Scientist: Which surface of the Clostridium flagellar protein FliT does this nanobody cover?

The target is MIKELLEKYNKLNIDCIEAVEKDDVEKLNILLKEKDLIIGKIDNIKYTADEFKRYAQEIDLVNVENQLERVIKEKKEEVKNKIKNTAISKNAVGAYSNANFTNSGIFNKKI

The starting binder is DVQLQASGGGSVQAGGSLRLSCVASQNVSDFLSIGWYRQVPGSQRERVALIFLTSTFYAGSVEGRFTISRDNAKNSIYLQMNNLKPEDSAVYYCRATYDDSYWGQGTQVTVSS

A model of the two together, with the target as the first chain:
């Protein structure tokens, strides 16, 4: 059912935000992979646009998704600045660089 | 109701680049998800790249080489494919989800050694 999948997806968003705030790169990577699996399940079910929009609105999905994008972007900048001034593990930079966001309306690259 | 027109395929040498385009009959900002899939004869379609809400997802085999994007002003979805390999040869389909799933007609990509 689309409602349950959207709820799981959005809980993963919230958990991702917490992982970024705690600088828990390993957990963030696991959570991002789980989000991808949920999207695969959504691709295989039927639902109406009205159902999707209603359930997404009930859980504030779009705003939570935007919050995750913002906190990842801020963390990427923080790590980038630290690389200029100190030696930082490539793993930390790689994890945040792998976070997937669209280029729509923004001239940022995924890489 | 939703029409998707895919183009930009062709033949290219390994290491080359291609840009696929998909023009939609309605505003691409209205879609819940938009993506590119590919299919080799005898196999199931596999997801290559997806924009879902504000997030992008890539198949592991194309990560770092392919970039999905959209241009709301042109009502278009793109797949920039760099450093192409022979195993990238397939028919590429754009897909959009709004009230149902809609598929483009496909565009052939052929990468020779």
């Amino acid at each position: 059912m689309i409602k349950e999948l959207l709820e799981k997806y959005n809980k993963l968003n919230i958990d991702c935000i917490e992982a970024v705030e705690k600088d828990d790169v390993e957990k963030l990577n696991i959570l991002l992979k789980e989000k991808d699996l949920i999207i695969g399940k959504i691709d295989n079910i039927k639902y109406t646009a009205d159902e999707f929009k209603r359930y997404a609105q009930e859980i504030d999905l779009v705003n939570v998704e935007n919050q995750l994008e913002r906190v990842i972007k801020e963390k990427k900048e923080e790590v980038k600045n630290k690389i200029k001034n100190t030696a930082i593990s490539k793993n930390a930079v790689g994890a945040y660089s792998n976070a997937n966001f669209t280029n729509s309306g923004i001239f940022n690259k995924k890489i | 109701d939703v029409q998707l027109q895919a183009s930009g395929g062709g033949s290219v040498q390994a290491g080359g680049s291609l840009r696929l385009s998909c023009v939609a009959s309605q505003n691409v900002s209205d879609f819940l998800s938009i993506g590119w899939y590919r299919q080799v004869p005898g196999s199931q379609r596999e997801r290559v790249a997806l924009i879902f809400l504000t997030s992008t997802f890539y198949a592991g085999s194309v990560e770092g080489r392919f970039t999905i994007s959209r241009d709301n002003a042109k009502n278009s979805i793109y797949l920039q494919m760099n450093n192409l390999k022979p195993e990238d040869s397939a028919v590429y389909y754009c897909r959009a989800t709004y009230d149902d799933s809609y598929w483009g007609q496909g565009t052939q990509v052929t990468v020779s050694s």

Colleague: A mostly helical surface. Numbering each chain sequentially, it mixes the target's nonpolar Ile39, Phe52 and Leu61 with its acidic Asp36, Asp43 and Glu65. All structures and binding effects here are computed, not measured. Each variant is compared with the reference, the best design so far.

Scientist: Is Arg95→Lys in the binder's CDR3 likely to reinforce the interaction?

Colleague: No, it is predicted to stay as is. Lysine keeps the salt bridge to target Asp43 but loses arginine's packing and backbone hydrogen bond there, suggesting that the charge suffices. Arg95 stays.

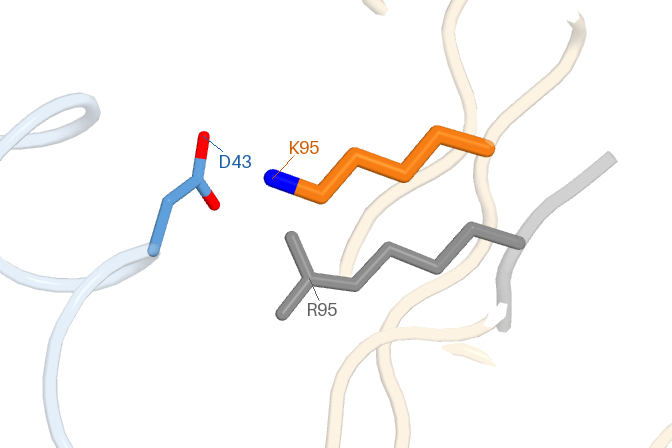
Arg95→Lys beside target Asp43, with the old side chain gray, the new one orange and target residues blue. These views use one predicted model apiece and draw its polar contacts as dashes; the text goes by what most predictions agree on, which may be fewer bonds.

Scientist: Does Thr54→Leu in CDR2 weaken or strengthen binding?

Colleague: Neither; modelled binding is steady. The binder shifts, trading a backbone hydrogen bond with target Thr102 for one to Glu65 and packing against Glu65 and Asn66. The exchange appears even, and the reference stands.

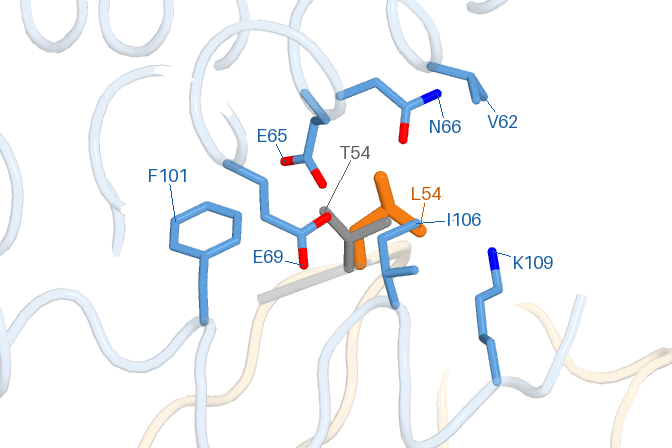
Thr54→Leu near target Glu65, Asn66 and Glu69.

Scientist: How do Thr56→Tyr and Phe57→Ala together, in CDR2, change binding?

Colleague: They leave predicted binding about level, so neither is kept. Tyrosine, like threonine, only grazes the target. Alanine retains target Ile39 but loses the ring's contacts with Lys35 and Asp36. New contacts elsewhere, including binder Tyr98 with target Lys53, may compensate.

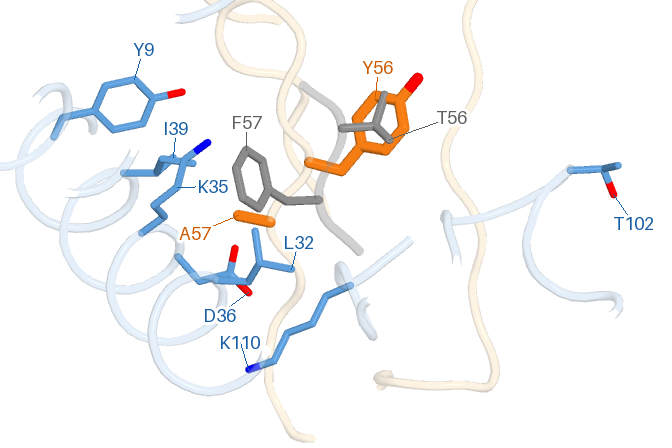
Thr56→Tyr and Phe57→Ala near target Lys35, Asp36 and Ile39.

Scientist: Do Leu32→Ile in CDR1 and Thr54→Lys leave binding better or worse?

Colleague: Far better, by prediction, and both enter the reference. Where leucine touches target Phe52, isoleucine also reaches Tyr47 and Ala49. Lysine replaces the backbone bond to target Thr102 with a salt bridge to Glu69. Broader packing and complementary charge could each help, but their shares cannot be separated.

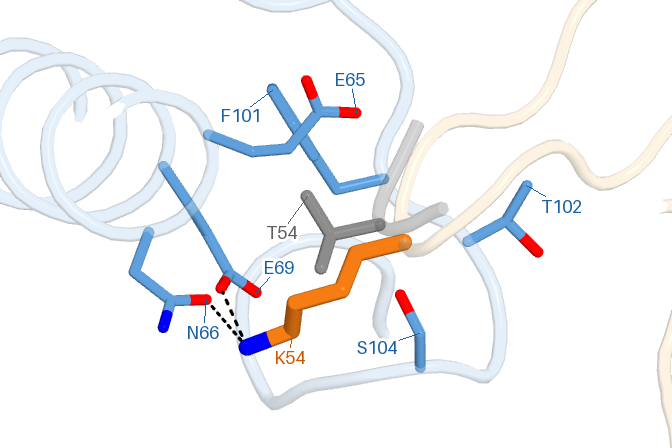
Thr54→Lys near target Glu65, Glu69 and Thr102.

Scientist: Does combining Leu53→Gly and Ser55→Tyr in CDR2 tend to improve or spoil binding?

Colleague: It is expected to spoil it badly. In the reference, leucine rests against target Phe52, Leu61 and Glu65, and serine hydrogen-bonds to Glu65. The variant cannot be placed reliably, so lost packing or crowding by tyrosine are only guesses.

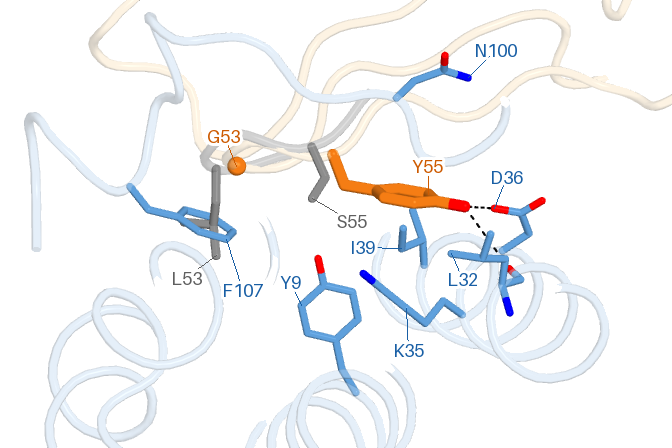
Leu53→Gly and Ser55→Tyr with target Tyr9, Lys35 and Ile39.

Scientist: What do Leu53→Pro and Ser55→Thr do to affinity?

Colleague: They lower predicted affinity sharply. Both positions keep their partners, so those contacts don't explain it. The binder does shift, and its Asp99 loses a hydrogen bond to the backbone of target Ala49. Proline's rigid ring may strain the loop, though threonine could share the blame.

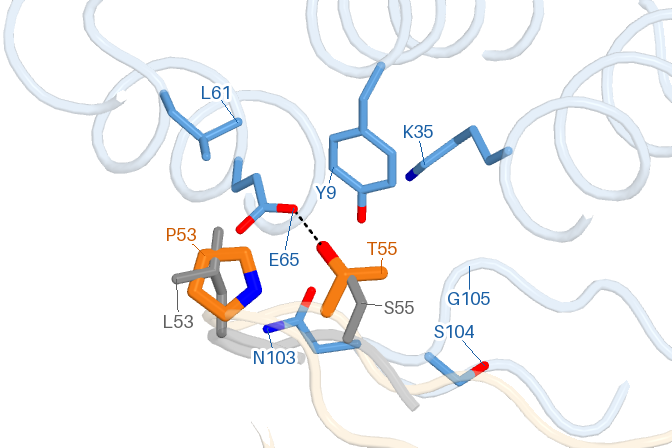
Leu53→Pro and Ser55→Thr near target Leu61 and Glu65.

Scientist: Is Phe57→Ile likely to reinforce the interaction?

Colleague: Yes, it is modelled as stronger, and Ile57 joins the reference. The smaller side chain keeps target Asp36 and Ile39 while giving up Tyr9 and Lys35. The binder's framework Arg47 moves its salt bridge from target Asp36 to Asp43 and hydrogen-bonds to Asn44, which may be the source of the gain.

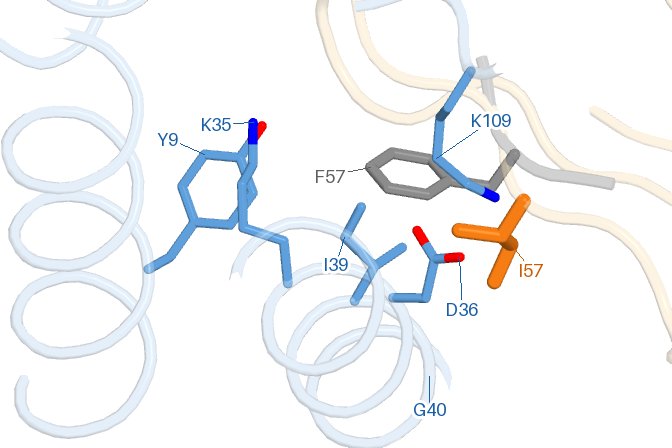
Phe57→Ile near target Tyr9, Lys35, Asp36 and Ile39.

Scientist: Does Leu50→Arg in CDR2 weaken or strengthen binding?

Colleague: It greatly weakens computed binding. Leucine lies against target Asp43, whereas arginine pairs with Asp36 and touches Ile39. Binder Tyr37 and Arg47 both lose their bonds to Asp43. A positive charge looks attractive on this acidic patch, but apparently disrupts a better arrangement.

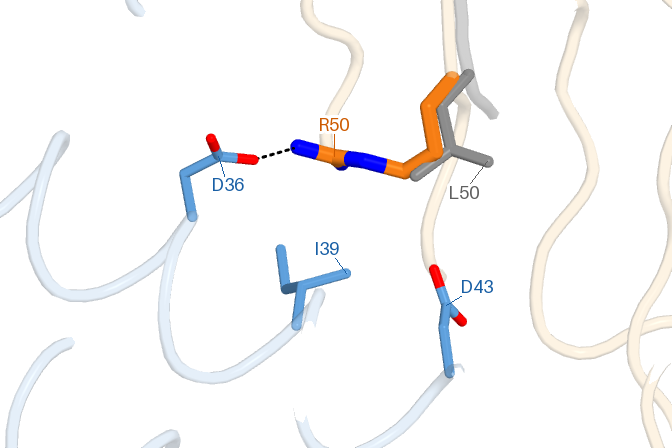
Leu50→Arg near target Asp36, Ile39 and Asp43, with the old binder overlaid on the new pose.

Scientist: Briefly, how do Leu50→Val and Arg95→Thr change binding?

Colleague: They erode predicted binding severely. Valine hardly reaches target Asp43, and threonine loses arginine's salt bridge to it without finding a stable partner. Both shorter side chains withdraw from the same residue, so either could be responsible.

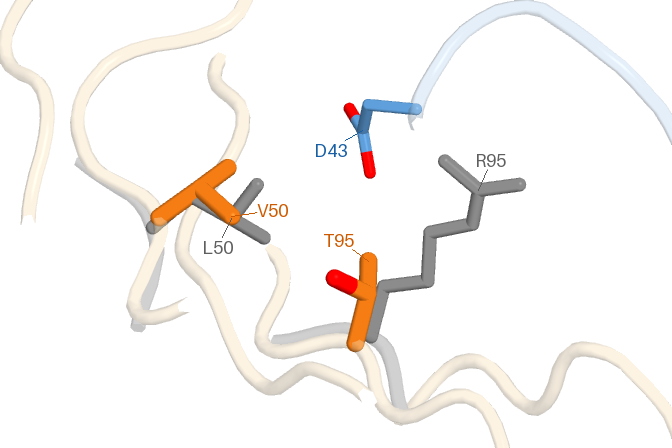
Leu50→Val and Arg95→Thr beside target Asp43, with the old binder overlaid on the new pose.

Scientist: Is binding better or worse than the reference with Thr56→Trp?

Colleague: Worse, as modelled. Either side chain merely brushes target Asp36, so the large ring gains no packing, and the contacts leave the decline unexplained.

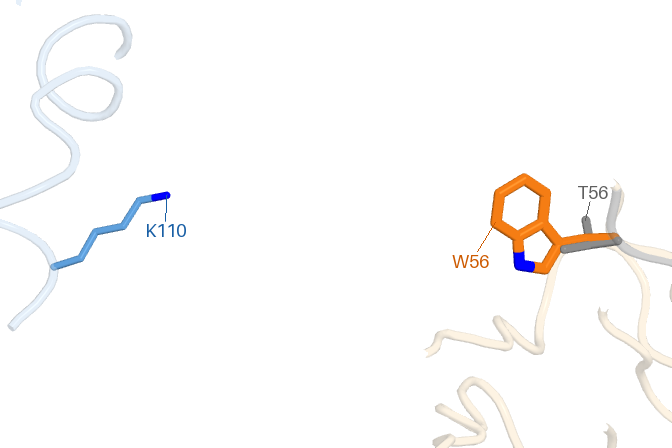
Thr56→Trp with target Lys110.

Scientist: Would Ser33→Lys in CDR1 with Phe52→Leu in CDR2 tend to improve or spoil binding?

Colleague: The pair is predicted to spoil it. Lysine forms a salt bridge with target Asp43, which serine scarcely contacts. Leucine keeps the target's Ile39, Ile42 and Phe52 but loses Tyr9, and binder Ile32 loses target Tyr47. The lost packing may outweigh the new charge pair, though neither mutation is isolated.

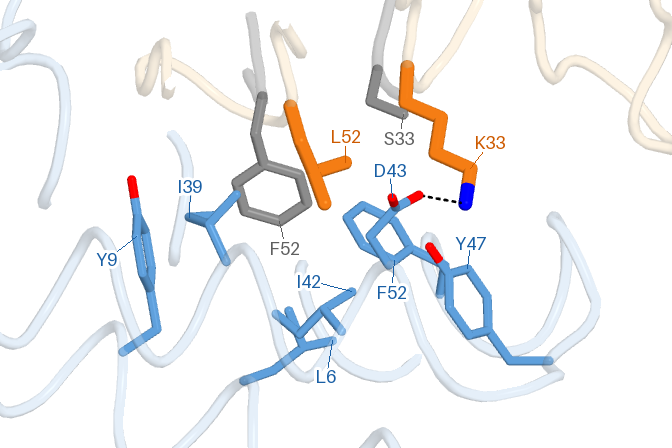
Ser33→Lys and Phe52→Leu near target Tyr9, Ile39, Ile42 and Asp43.

Scientist: Tell me what Leu50→Asn does to affinity.

Colleague: It lowers expected affinity steeply. Polar asparagine only skims target Ile39 and Asp43, and binder Tyr37 and Arg47 again let go of Asp43. Taken with arginine and valine, this suggests that the site needs both leucine's reach and its nonpolar character.

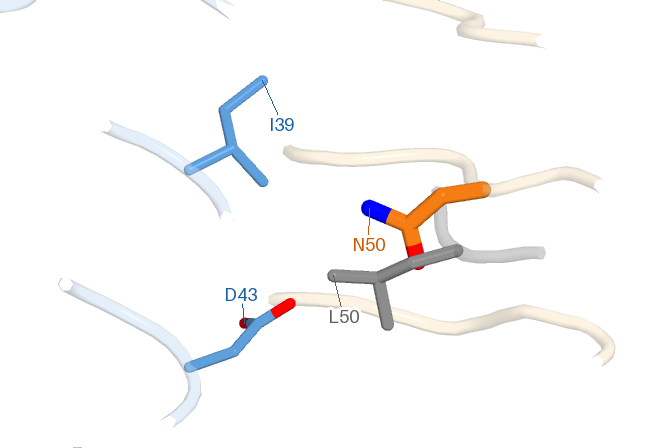
Leu50→Asn beside target Ile39 and Asp43.

Scientist: Is Ile32→Val likely to reinforce the interaction?

Colleague: No, the prediction is that it undermines it. Valine still meets target Tyr47 and Phe52 but, being one carbon smaller, may fill the space less snugly. Binder Asp99 also loses its bond to target Ala49.

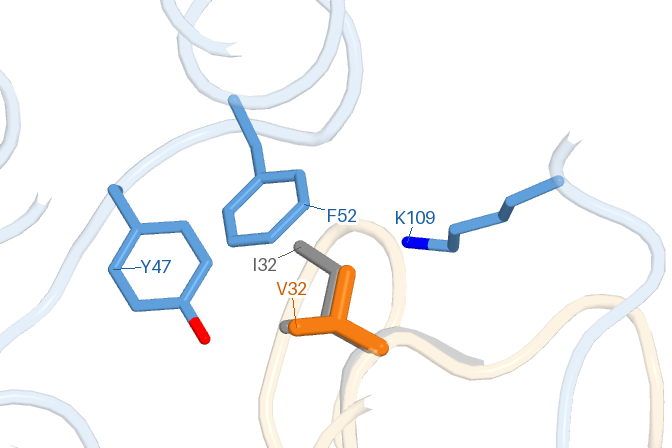
Ile32→Val near target Tyr47 and Phe52, with the old binder overlaid on the new pose.

Scientist: Does Leu53→Tyr weaken or strengthen binding?

Colleague: It weakens modelled binding drastically. Leucine nestles among target Tyr9, Phe52, Leu61 and Glu65. Tyrosine keeps only Glu65 and adds Val62 as the binder shifts. Its rigid, polar-tipped ring probably fits this largely nonpolar patch poorly.

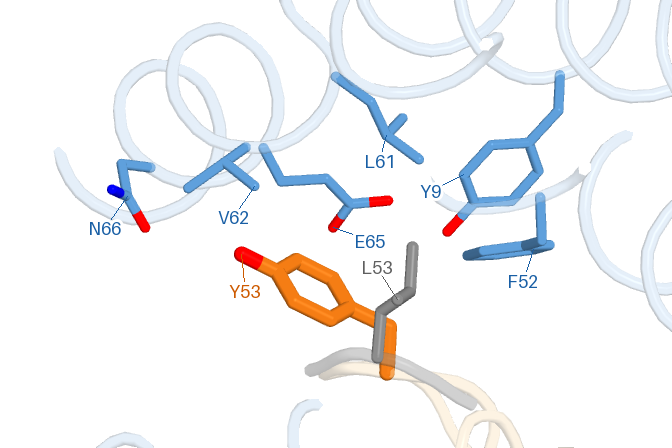
Leu53→Tyr near target Phe52, Leu61, Val62 and Glu65.

Scientist: How does Leu53→Met change binding?

Colleague: It leaves predicted binding much as it is. Methionine retains target Phe52 and Leu61, exchanging Tyr9 and Glu65 for Val62 and Phe107. A flexible nonpolar chain seems an adequate substitute, but Leu53 stays.

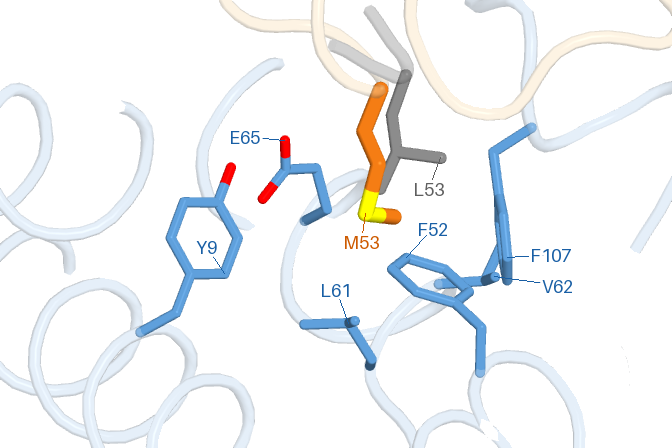
Leu53→Met near target Phe52, Leu61, Val62 and Phe107, with the old binder overlaid on the new pose.

Scientist: Does Ser29→Asp in CDR1 leave binding better or worse?

Colleague: Better, as computed, so it is kept. Serine has no lasting target contact, while aspartate lies against Ile106 and forms a backbone-to-backbone hydrogen bond with Phe107. Binder Asp100 also gains a salt bridge to target Lys46. Asp29 itself forms none, so the benefit may come from seating the target's loop.

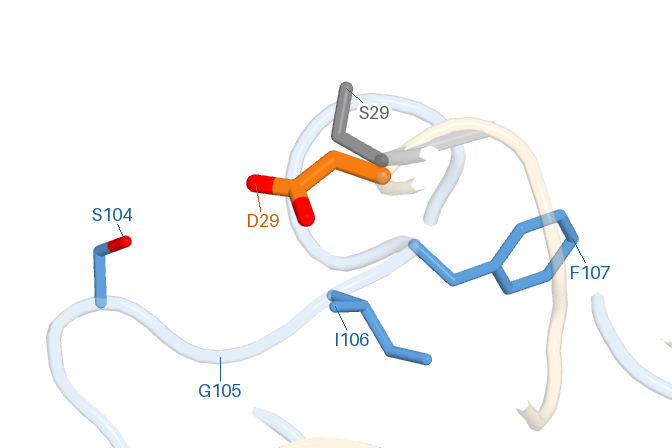
Ser29→Asp near target Ile106 and Phe107, with the old binder overlaid on the new pose.

Scientist: Which design comes out best overall?

Colleague: The one carrying Ser29→Asp, Leu32→Ile, Thr54→Lys and Phe57→Ile. It is predicted to bind far better than the start, with a confidently modelled interface.

Its sequence is DVQLQASGGGSVQAGGSLRLSCVASQNVDDFISIGWYRQVPGSQRERVALIFLKSTIYAGSVEGRFTISRDNAKNSIYLQMNNLKPEDSAVYYCRATYDDSYWGQGTQVTVSS

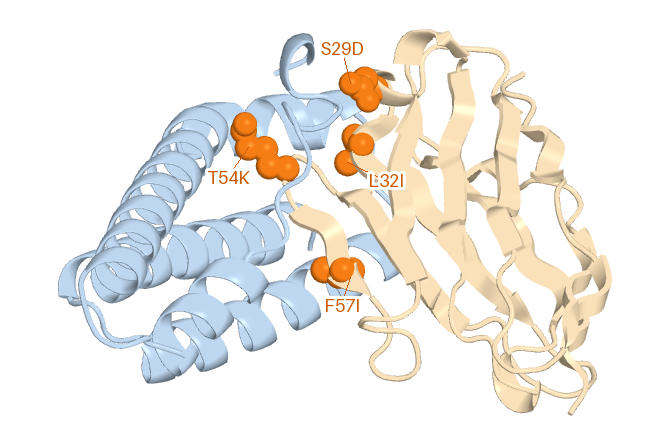
The final complex, with the target pale blue, the binder pale orange and the mutated side chains as orange spheres.

Scientist: So what does this target want from a binder?

Colleague: The predictions favor well-fitted nonpolar side chains over the target's Ile39, Phe52 and Leu61: binder Ile32, Phe52 and Ile57, with leucine or methionine at 53. They favor surrounding target Asp43 with binder Tyr37, Arg47, Leu50 and a positive residue at 95. In the preferred design, binder Lys54 pairs with target Glu69, and binder Asp29 meets the target's loop at Ile106 and Phe107.

They argue against arginine or asparagine at binder position 50, tyrosine at 53, valine at 32 and tryptophan at 56. Glycine or proline at 53 also looks risky, though only from paired mutations. On this acidic surface, they disfavor gaining a salt bridge at the cost of existing packing or the bonds around Asp43.